Client: Which surface of the target does this nanobody cover?

Consultant: Mostly loops of a C2 domain-containing protein from Selaginella moellendorffii, where hydrophobic side chains lie among charged ones. Every structure and change in binding described here is predicted rather than measured.

Client: The target sequence is: MVKGALEVHLRGATGIKNTDFLKKCDPYAILTCWRQSFQSTTAKRQGSNPIWNQKFLFVVEDGVSELFIKLYDEDRFTGDDFIGSAKVPLNRVLSELDHPLASYNVIRPSGKVKGEVMVALKFTPKVRRHYRGSHSF

The starting nanobody is: QVQLQESGGGLVQAGGSLRLSCAASGSSFSNYRVGWYRQAPGKEREFVAAIKANGNTGYRDSVKGRFTISRDNAKNTVYLQMNSLKPEDTAVYYCAARDEYSDDDRVYWGQGTQVTVSS

Here is the predicted structure of the unmutated complex.
């Protein structure tokens, strides 16, 4: 059952792992909410502090409580590298409708924190319409 | 900490072959991404080839099919087999390594080995 729509504003990230030797890496994000995924643009040569300033719209169903953000470095010669992932809890925004820009830890494959991703959230609940037409009060 | 030592460079005729070695000391190399870069006089250092900890490889287009990167974790060494060498391959070749698994962002560089290809 659909609860409403979630707008995710992906601002950027800071202090994430650099996977290249000489140049700044080319980070991008894959955002997943339950069965929906979107990919950000690639922040070419922005390295450990990418800025995306992109908005994504998710349909939120009952039982959905988290947004996952996976970060990758685009590399045409050696293939893309996984940088890390963040979990963004949705419980506050689902009840309060707005969650201002906040930082979420980026977790490395080792399980340790390296960097953070910055996200703002807005939730618009599904509105039920009552018939009030010709006999409206 | 990792220290890198390149070897195997030298003078070779066009069409010939060389094998470069990048030997690591100080700690195990198995979790490291290792790359080869080269720098000709008056030019910027450029990517040649890399091998990831998982064994995946990548190559600069101009060397693909002629150069092969490989690793031997038991010997803590990465190799660059260079076949069908051309005068434009002349450069100082450097190996570089970075731990893919840990949060250490440091890049370790070798001292470089000269490769000269005469026509």
């Amino acid at each position: 059952m659909v609860k409403g729509a979630l707008e995710v504003h992906l601002r950027g990230a800071t202090g994430i792992k650099n996977t290249d030797f000489l140049k700044k890496c080319d980070p991008y994000a894959i955002l997943t909410c339950w069965r929906q995924s979107f990919q950000s643009t690639t922040a070419k040569r922005q390295g450990s502090n990418p800025i995306w300033n992109q908005k994504f719209l998710f349909v939120v169903e009952d039982g959905v409580s988290e947004l996952f953000i996976k970060l990758y470095d685009e590399d045409r010669f050696t293939g893309d590298d996984f940088i890390g992932s963040a979990k963004v809890p949705l419980n506050r925004v689902l009840s309060e409708l707005d969650h201002p820009l906040a930082s979420y830890n980026v977790i490395r494959p080792s399980g340790k924190v390296k960097g953070e991703v910055m996200v703002a959230l807005k939730f618009t609940p599904k509105v039920r319409r009552h018939y009030r037409g010709s006999h409206s009060f | 900490q990792v220290q890198l030592q390149e070897s195997g460079g030298g003078l070779v005729q066009a069409g010939g072959s060389l094998r470069l070695s990048c030997a690591a000391s100080g700690s195990s190399f198995s979790n490291y991404r290792v790359g080869w870069y080269r720098q000709a006089p008056g030019k910027e250092r450029e990517f040649v080839a890399a091998i990831k900890a998982n064994g995946n490889t990548g190559y600069r287009d101009s060397v693909k099919g002629r150069f092969t990167i490989s690793r031997d974790n038991a010997k803590n060494t990465v190799y660059l087999q260079m076949n069908s060498l051309k005068p434009e391959d002349t450069a100082v070749y450097y190996c570089a390594a970075r731990d893919e698994y840990s949060d250490d962002d440091r890049v370790y560089w070798g001292q470089g080995t000269q490769v000269t290809v005469s026509s």

Numbering runs sequentially along each chain, without an antibody scheme. What does Arg33Ser+Asp105Tyr+Val107Ile do to the binder?

Consultant: By the model, it is far less likely to bind than the start. Originally, Arg33 in CDR1 pairs with target Asp81, while in CDR3, Asp105 pairs with target Lys17 and Lys114 and Val107 touches target Phe21. Losing those charges may hurt, but the mutant has no reliable pose, and the mutations cannot be separated.

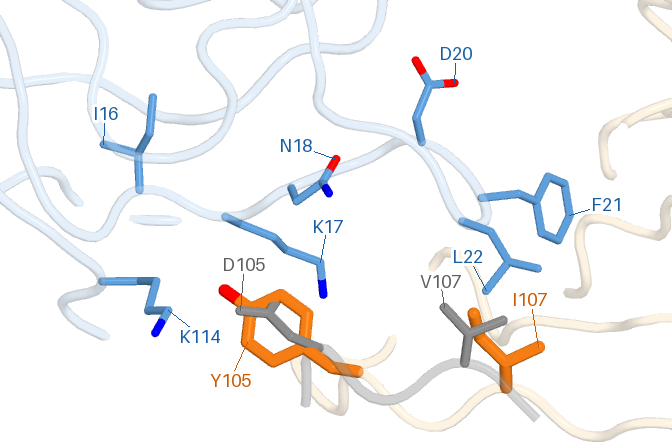
Asp105Tyr and Val107Ile near target Lys17, Phe21 and Lys114, with old side chains gray, new ones orange and target residues blue. Here and below, any dashes link polar atoms that lie close in one sampled model; the text counts only contacts that most of the models share.

Client: What about Ala96Tyr?

Consultant: Binding becomes less likely in the model. This CDR3 alanine rests against target Phe21, perhaps leaving no room for a ring, though the mutant's placement is uncertain.

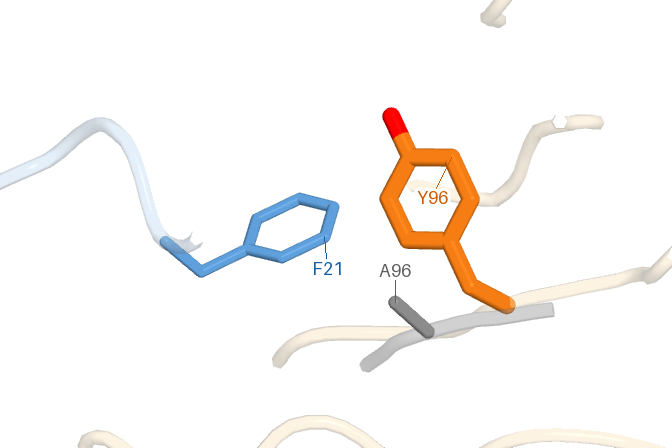
Ala96Tyr beside target Phe21.

Client: And Lys52Glu, in CDR2?

Consultant: The model rates it less likely to bind than the start. Lys52 forms a salt bridge with target Asp81 and hydrogen bonds to the backbone of Thr78 and Gly79. No dependable pose emerges, but glutamate would plausibly repel Asp81.

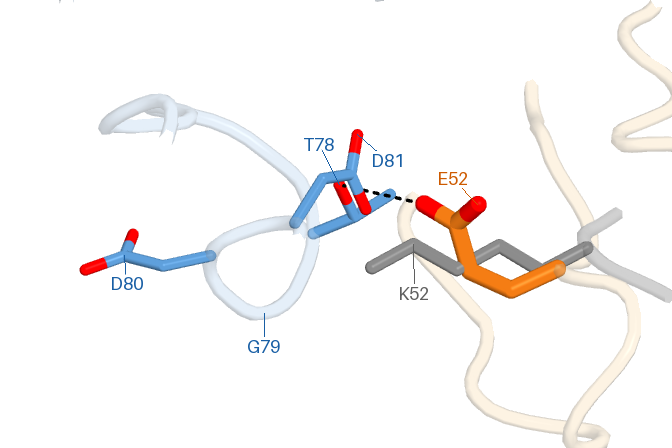
Lys52Glu near target Thr78, Gly79 and Asp81.

Client: How does Ser28Gly+Arg33Lys+Thr57Ala fare?

Consultant: It is more likely to bind, by the model, and becomes the running best. Lys33 gives up arginine's hydrogen bond to the target's Thr19 backbone but reaches Asp75 as well as Asp81. Binder position 28 makes no lasting contact and 57 only grazes the target, so lysine is a plausible but unproven cause.

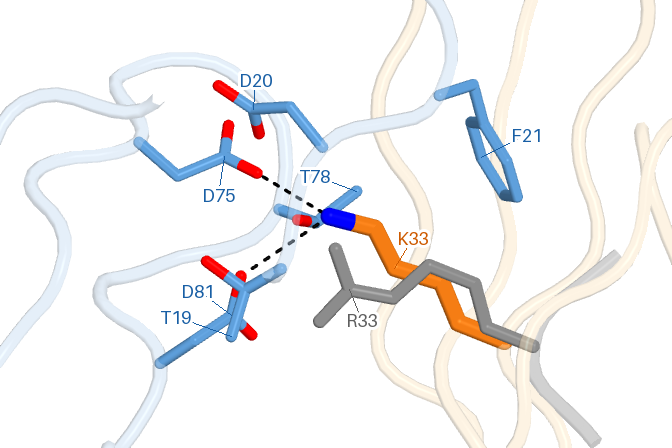
Arg33Lys among target Thr19, Phe21, Asp75 and Asp81.

Client: From there, Lys33Arg+Ala57Pro+Tyr101Arg?

Consultant: That design is predicted less likely to bind than the running best. Arg33 regains target Thr19 but loses Asp75, and Pro57 stays peripheral. In CDR3, Tyr101 lies against target Pro109 and Ser110, whereas arginine only brushes Arg108. Either loss could matter.

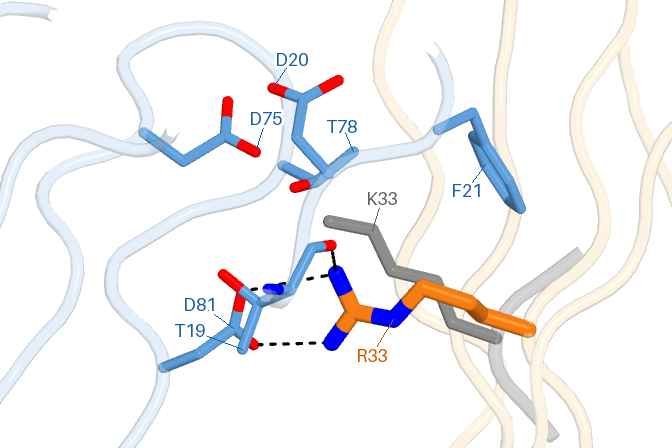
Lys33Arg near target Thr19, Asp75 and Asp81.

Client: What does Lys33Tyr do alone?

Consultant: It lowers the modelled likelihood of binding. Tyrosine still touches target Phe21 and hydrogen bonds to Asp75 and Thr78, but cannot form lysine's salt bridges. This acidic patch seems to prefer a positive charge.

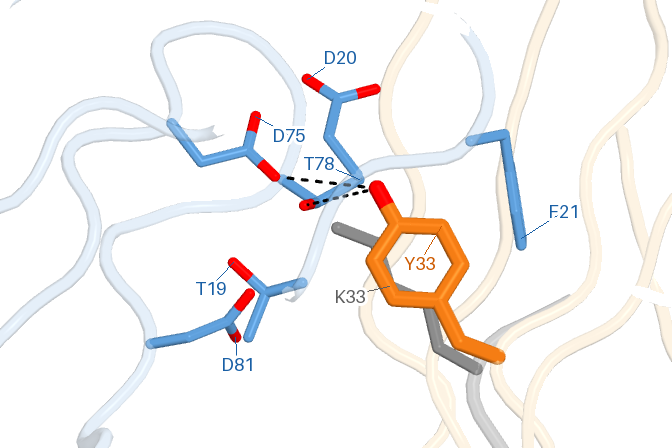
Lys33Tyr with target Phe21, Asp75, Thr78 and Asp81.

Client: And Arg98Phe, in CDR3?

Consultant: The model finds it more likely to bind, making it the new running best. Arginine's hydrogen bonds to target Asn18 and Asp20 go, and the ring lies against Thr19, Asp20 and Phe21. Binder Lys33 also gains target Thr78, and binder Ala50 meets Phe21. Aromatic packing may seat this target loop more snugly.

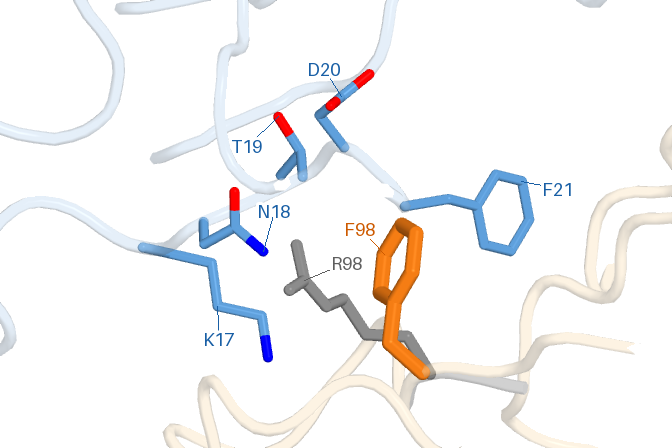
Arg98Phe beside target Asn18, Thr19, Asp20 and Phe21.

Client: What happens with Lys52Arg+Phe98Arg+Val107Ile?

Consultant: Binding is far less likely, by the model. Arg52 keeps the salt bridge to target Asp81 and Arg98 joins it, but the Phe98 ring is gone and binder Ala50 leaves target Phe21. Ile107 also lacks valine's contact with target Lys23. Extra charge pairing apparently fails to compensate, though no single mutation can be blamed.

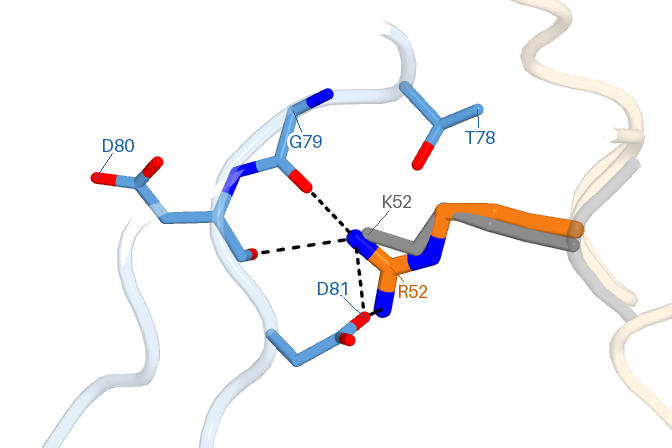
Lys52Arg near target Thr78, Gly79, Asp80 and Asp81.

Client: How about Lys33Trp?

Consultant: The prediction makes it far less likely to bind, with no trustworthy pose. Tryptophan cannot replace lysine's salt bridges to target Asp75 and Asp81, and may be too bulky beside Phe21.

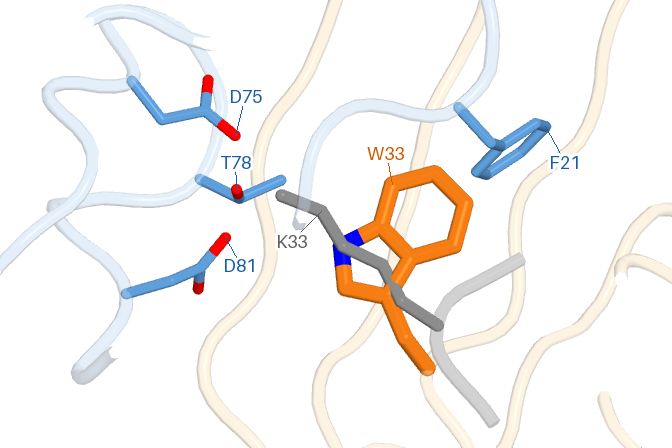
Lys33Trp among target Phe21, Asp75 and Asp81.

Client: And Lys33His+Lys52His+Tyr59Leu?

Consultant: Much less likely to bind, according to the model, which cannot place it with confidence. Mostly neutral histidines would be poor substitutes for the lysines pairing with target Asp81. Tyr59 in CDR2 only skims target Phe77, but its replacement may also contribute.

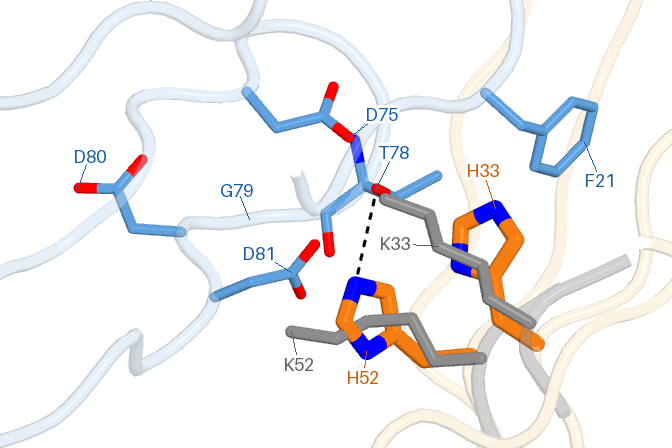
Lys33His and Lys52His near target Asp75, Thr78 and Asp81.

Client: What comes of Ala97Tyr?

Consultant: The modelled chance of binding falls steeply. Either residue at this CDR3 position hardly meets target Phe21, yet with tyrosine, binder Lys33 loses target Thr78 and binder Ala50 loses Phe21. Other contacts form, so the bulk may be shifting the interface indirectly.

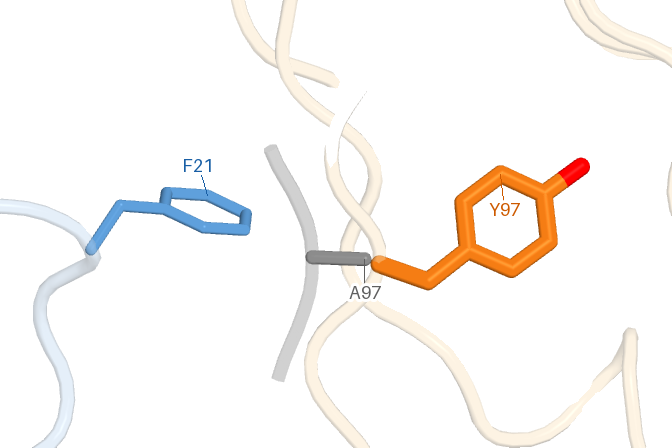
Ala97Tyr near target Phe21.

Client: And Asp104Ser?

Consultant: This design is more likely to bind, by the model, and takes over as the running best. Both residues hydrogen bond to target Lys17 through the CDR3 backbone, and neighbouring Asp103 loses contact with target Lys114. The contacts do not explain the gain.

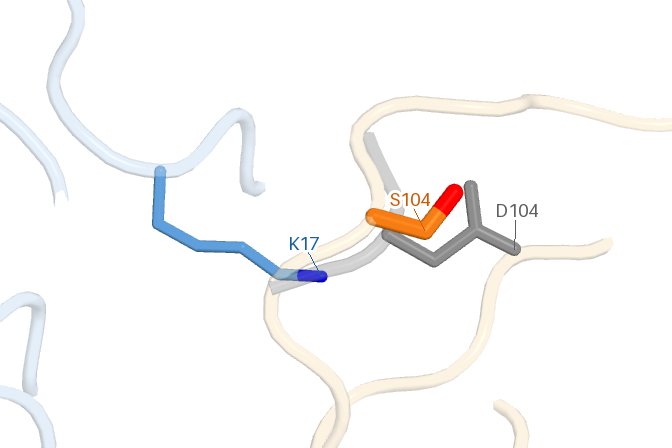
Asp104Ser beside target Lys17.

Client: What about Ala97Pro+Glu100Gly+Val107Tyr?

Consultant: It comes out far less likely to bind, and the model settles on no clear pose. Beforehand, Ala97 grazes target Phe21, Val107 rests on it, and Glu100 sits near target Asp81 while its backbone bonds to Arg108. Glycine removes a like charge, but it or proline could disturb CDR3, and tyrosine could crowd Phe21.

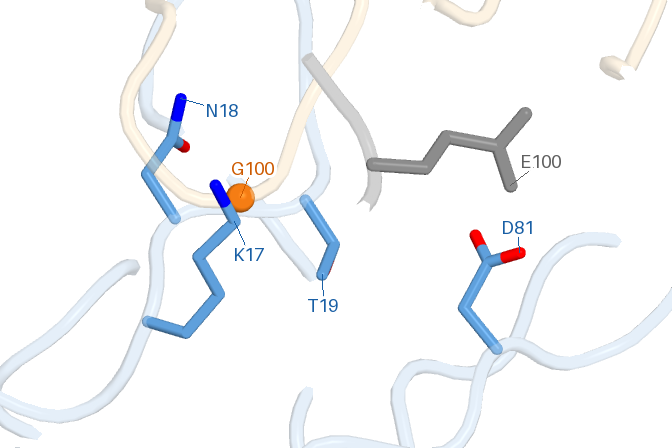
Glu100Gly, overlaid on the earlier design's pose, with target Lys17, Thr19 and Asp81.

Client: How does Lys52Gly do?

Consultant: By the model, binding is much less likely. The salt bridge to target Asp81 disappears and contact with Thr78 dwindles. Together with Lys52Glu, this suggests that the lysine itself contributes.

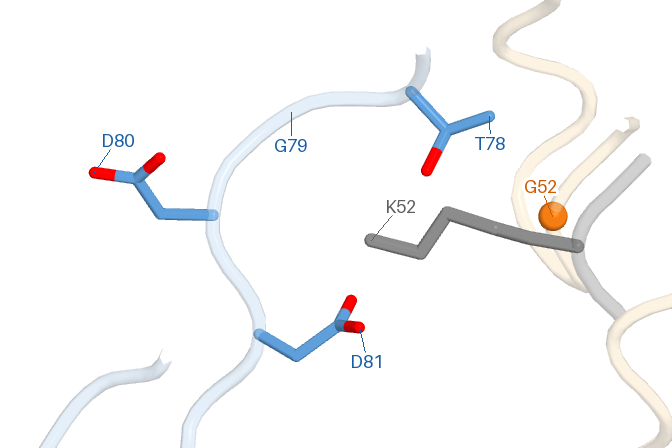
Lys52Gly near target Thr78 and Asp81.

Client: And Phe98Arg by itself?

Consultant: The reversion is predicted less likely to bind. Hydrogen bonds to target Asn18 and Asp20 return, but binder Lys33 lets go of target Thr78, and binder Ala50 of Phe21. The ring's packing again appears worth more than those polar contacts.

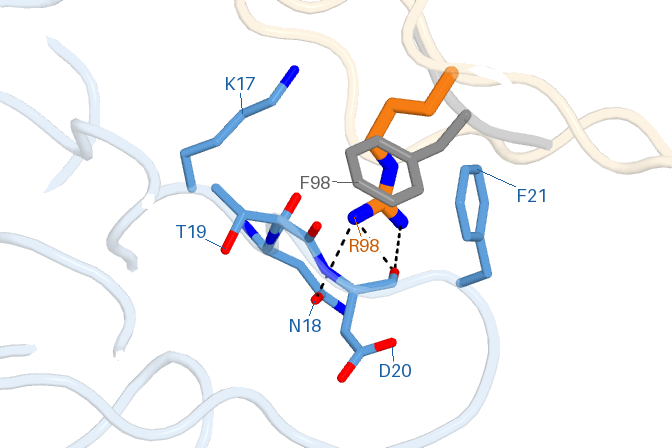
Phe98Arg beside target Asn18, Asp20 and Phe21.

Client: What does Val34Ile do, in CDR1?

Consultant: It leaves the design far less likely to bind in the model. Both side chains scarcely reach target Phe21, but the same Lys33 and Ala50 contacts vanish. This position usually points into the nanobody core, where even slight extra bulk might displace its neighbours.

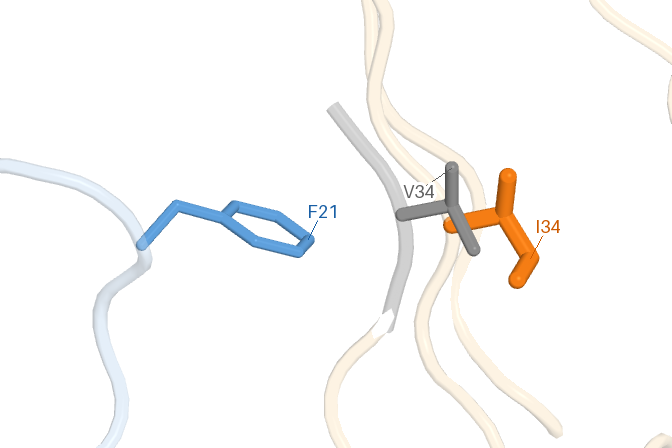
Val34Ile near target Phe21.

Client: And Val107Arg?

Consultant: Less likely to bind, says the model. Valine's contact with target Phe21 gives way to hydrogen bonds with the backbone of Asn18 and Asp20, and the new charge lands near Lys17. Lost packing and repulsion probably outweigh those bonds.

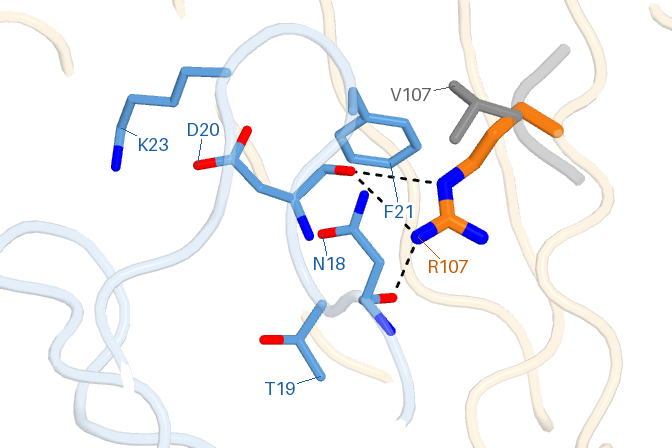
Val107Arg with target Asn18, Asp20 and Phe21.

Client: What about Lys33Arg+Phe98Arg+Asp99Tyr?

Consultant: The model judges it far less likely to bind. Arg33 lacks lysine's contacts with target Asp75 and Thr78, Arg98 replaces the ring with a charge near target Lys17, and Tyr99 loses aspartate's backbone hydrogen bond to Lys17. These costs may add up.

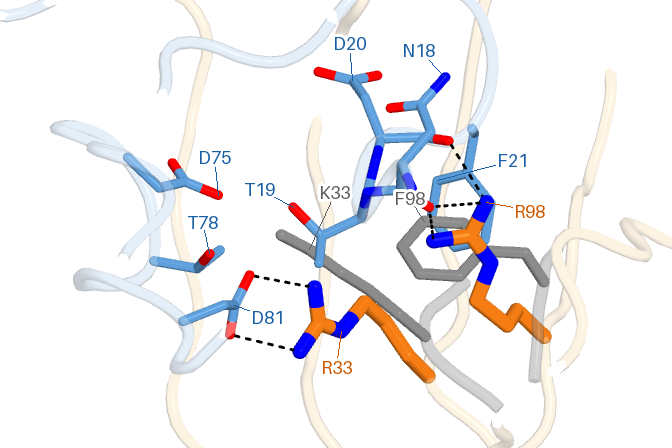
Phe98Arg and Lys33Arg among target Thr19, Phe21, Asp75 and Asp81.

Client: Which design is best overall?

Consultant: The one carrying Ser28Gly+Arg33Lys+Thr57Ala+Arg98Phe+Asp104Ser. By the model it is far more likely to bind than the start, with moderate confidence in its interface.

Its sequence is: QVQLQESGGGLVQAGGSLRLSCAASGSGFSNYKVGWYRQAPGKEREFVAAIKANGNAGYRDSVKGRFTISRDNAKNTVYLQMNSLKPEDTAVYYCAAFDEYSDSDRVYWGQGTQVTVSS

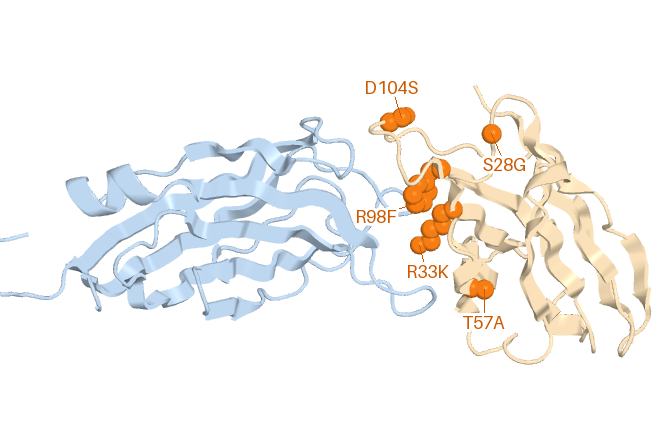
The whole final complex, with the target pale blue, the binder pale orange and side chains that differ from the start as orange spheres.

Client: So what does this target want from a binder?

Consultant: The predictions favor a hydrophobic cradle for target Phe21, built from binder Phe98, Tyr37, Trp109, Val107 and the small Ala50 and Ala96. Beside it, they favor lysine at binder position 33, reaching target Asp75 and Asp81, and at 52, sharing Asp81. The CDR3 backbone holds target Lys17 and Arg108, with serine preferred over aspartate at binder position 104 for unclear reasons.

They argue against removing either lysine's charge, putting arginine at binder positions 98 or 107, and adding bulk at 34, 96 or 97, even where the residue hardly meets the target.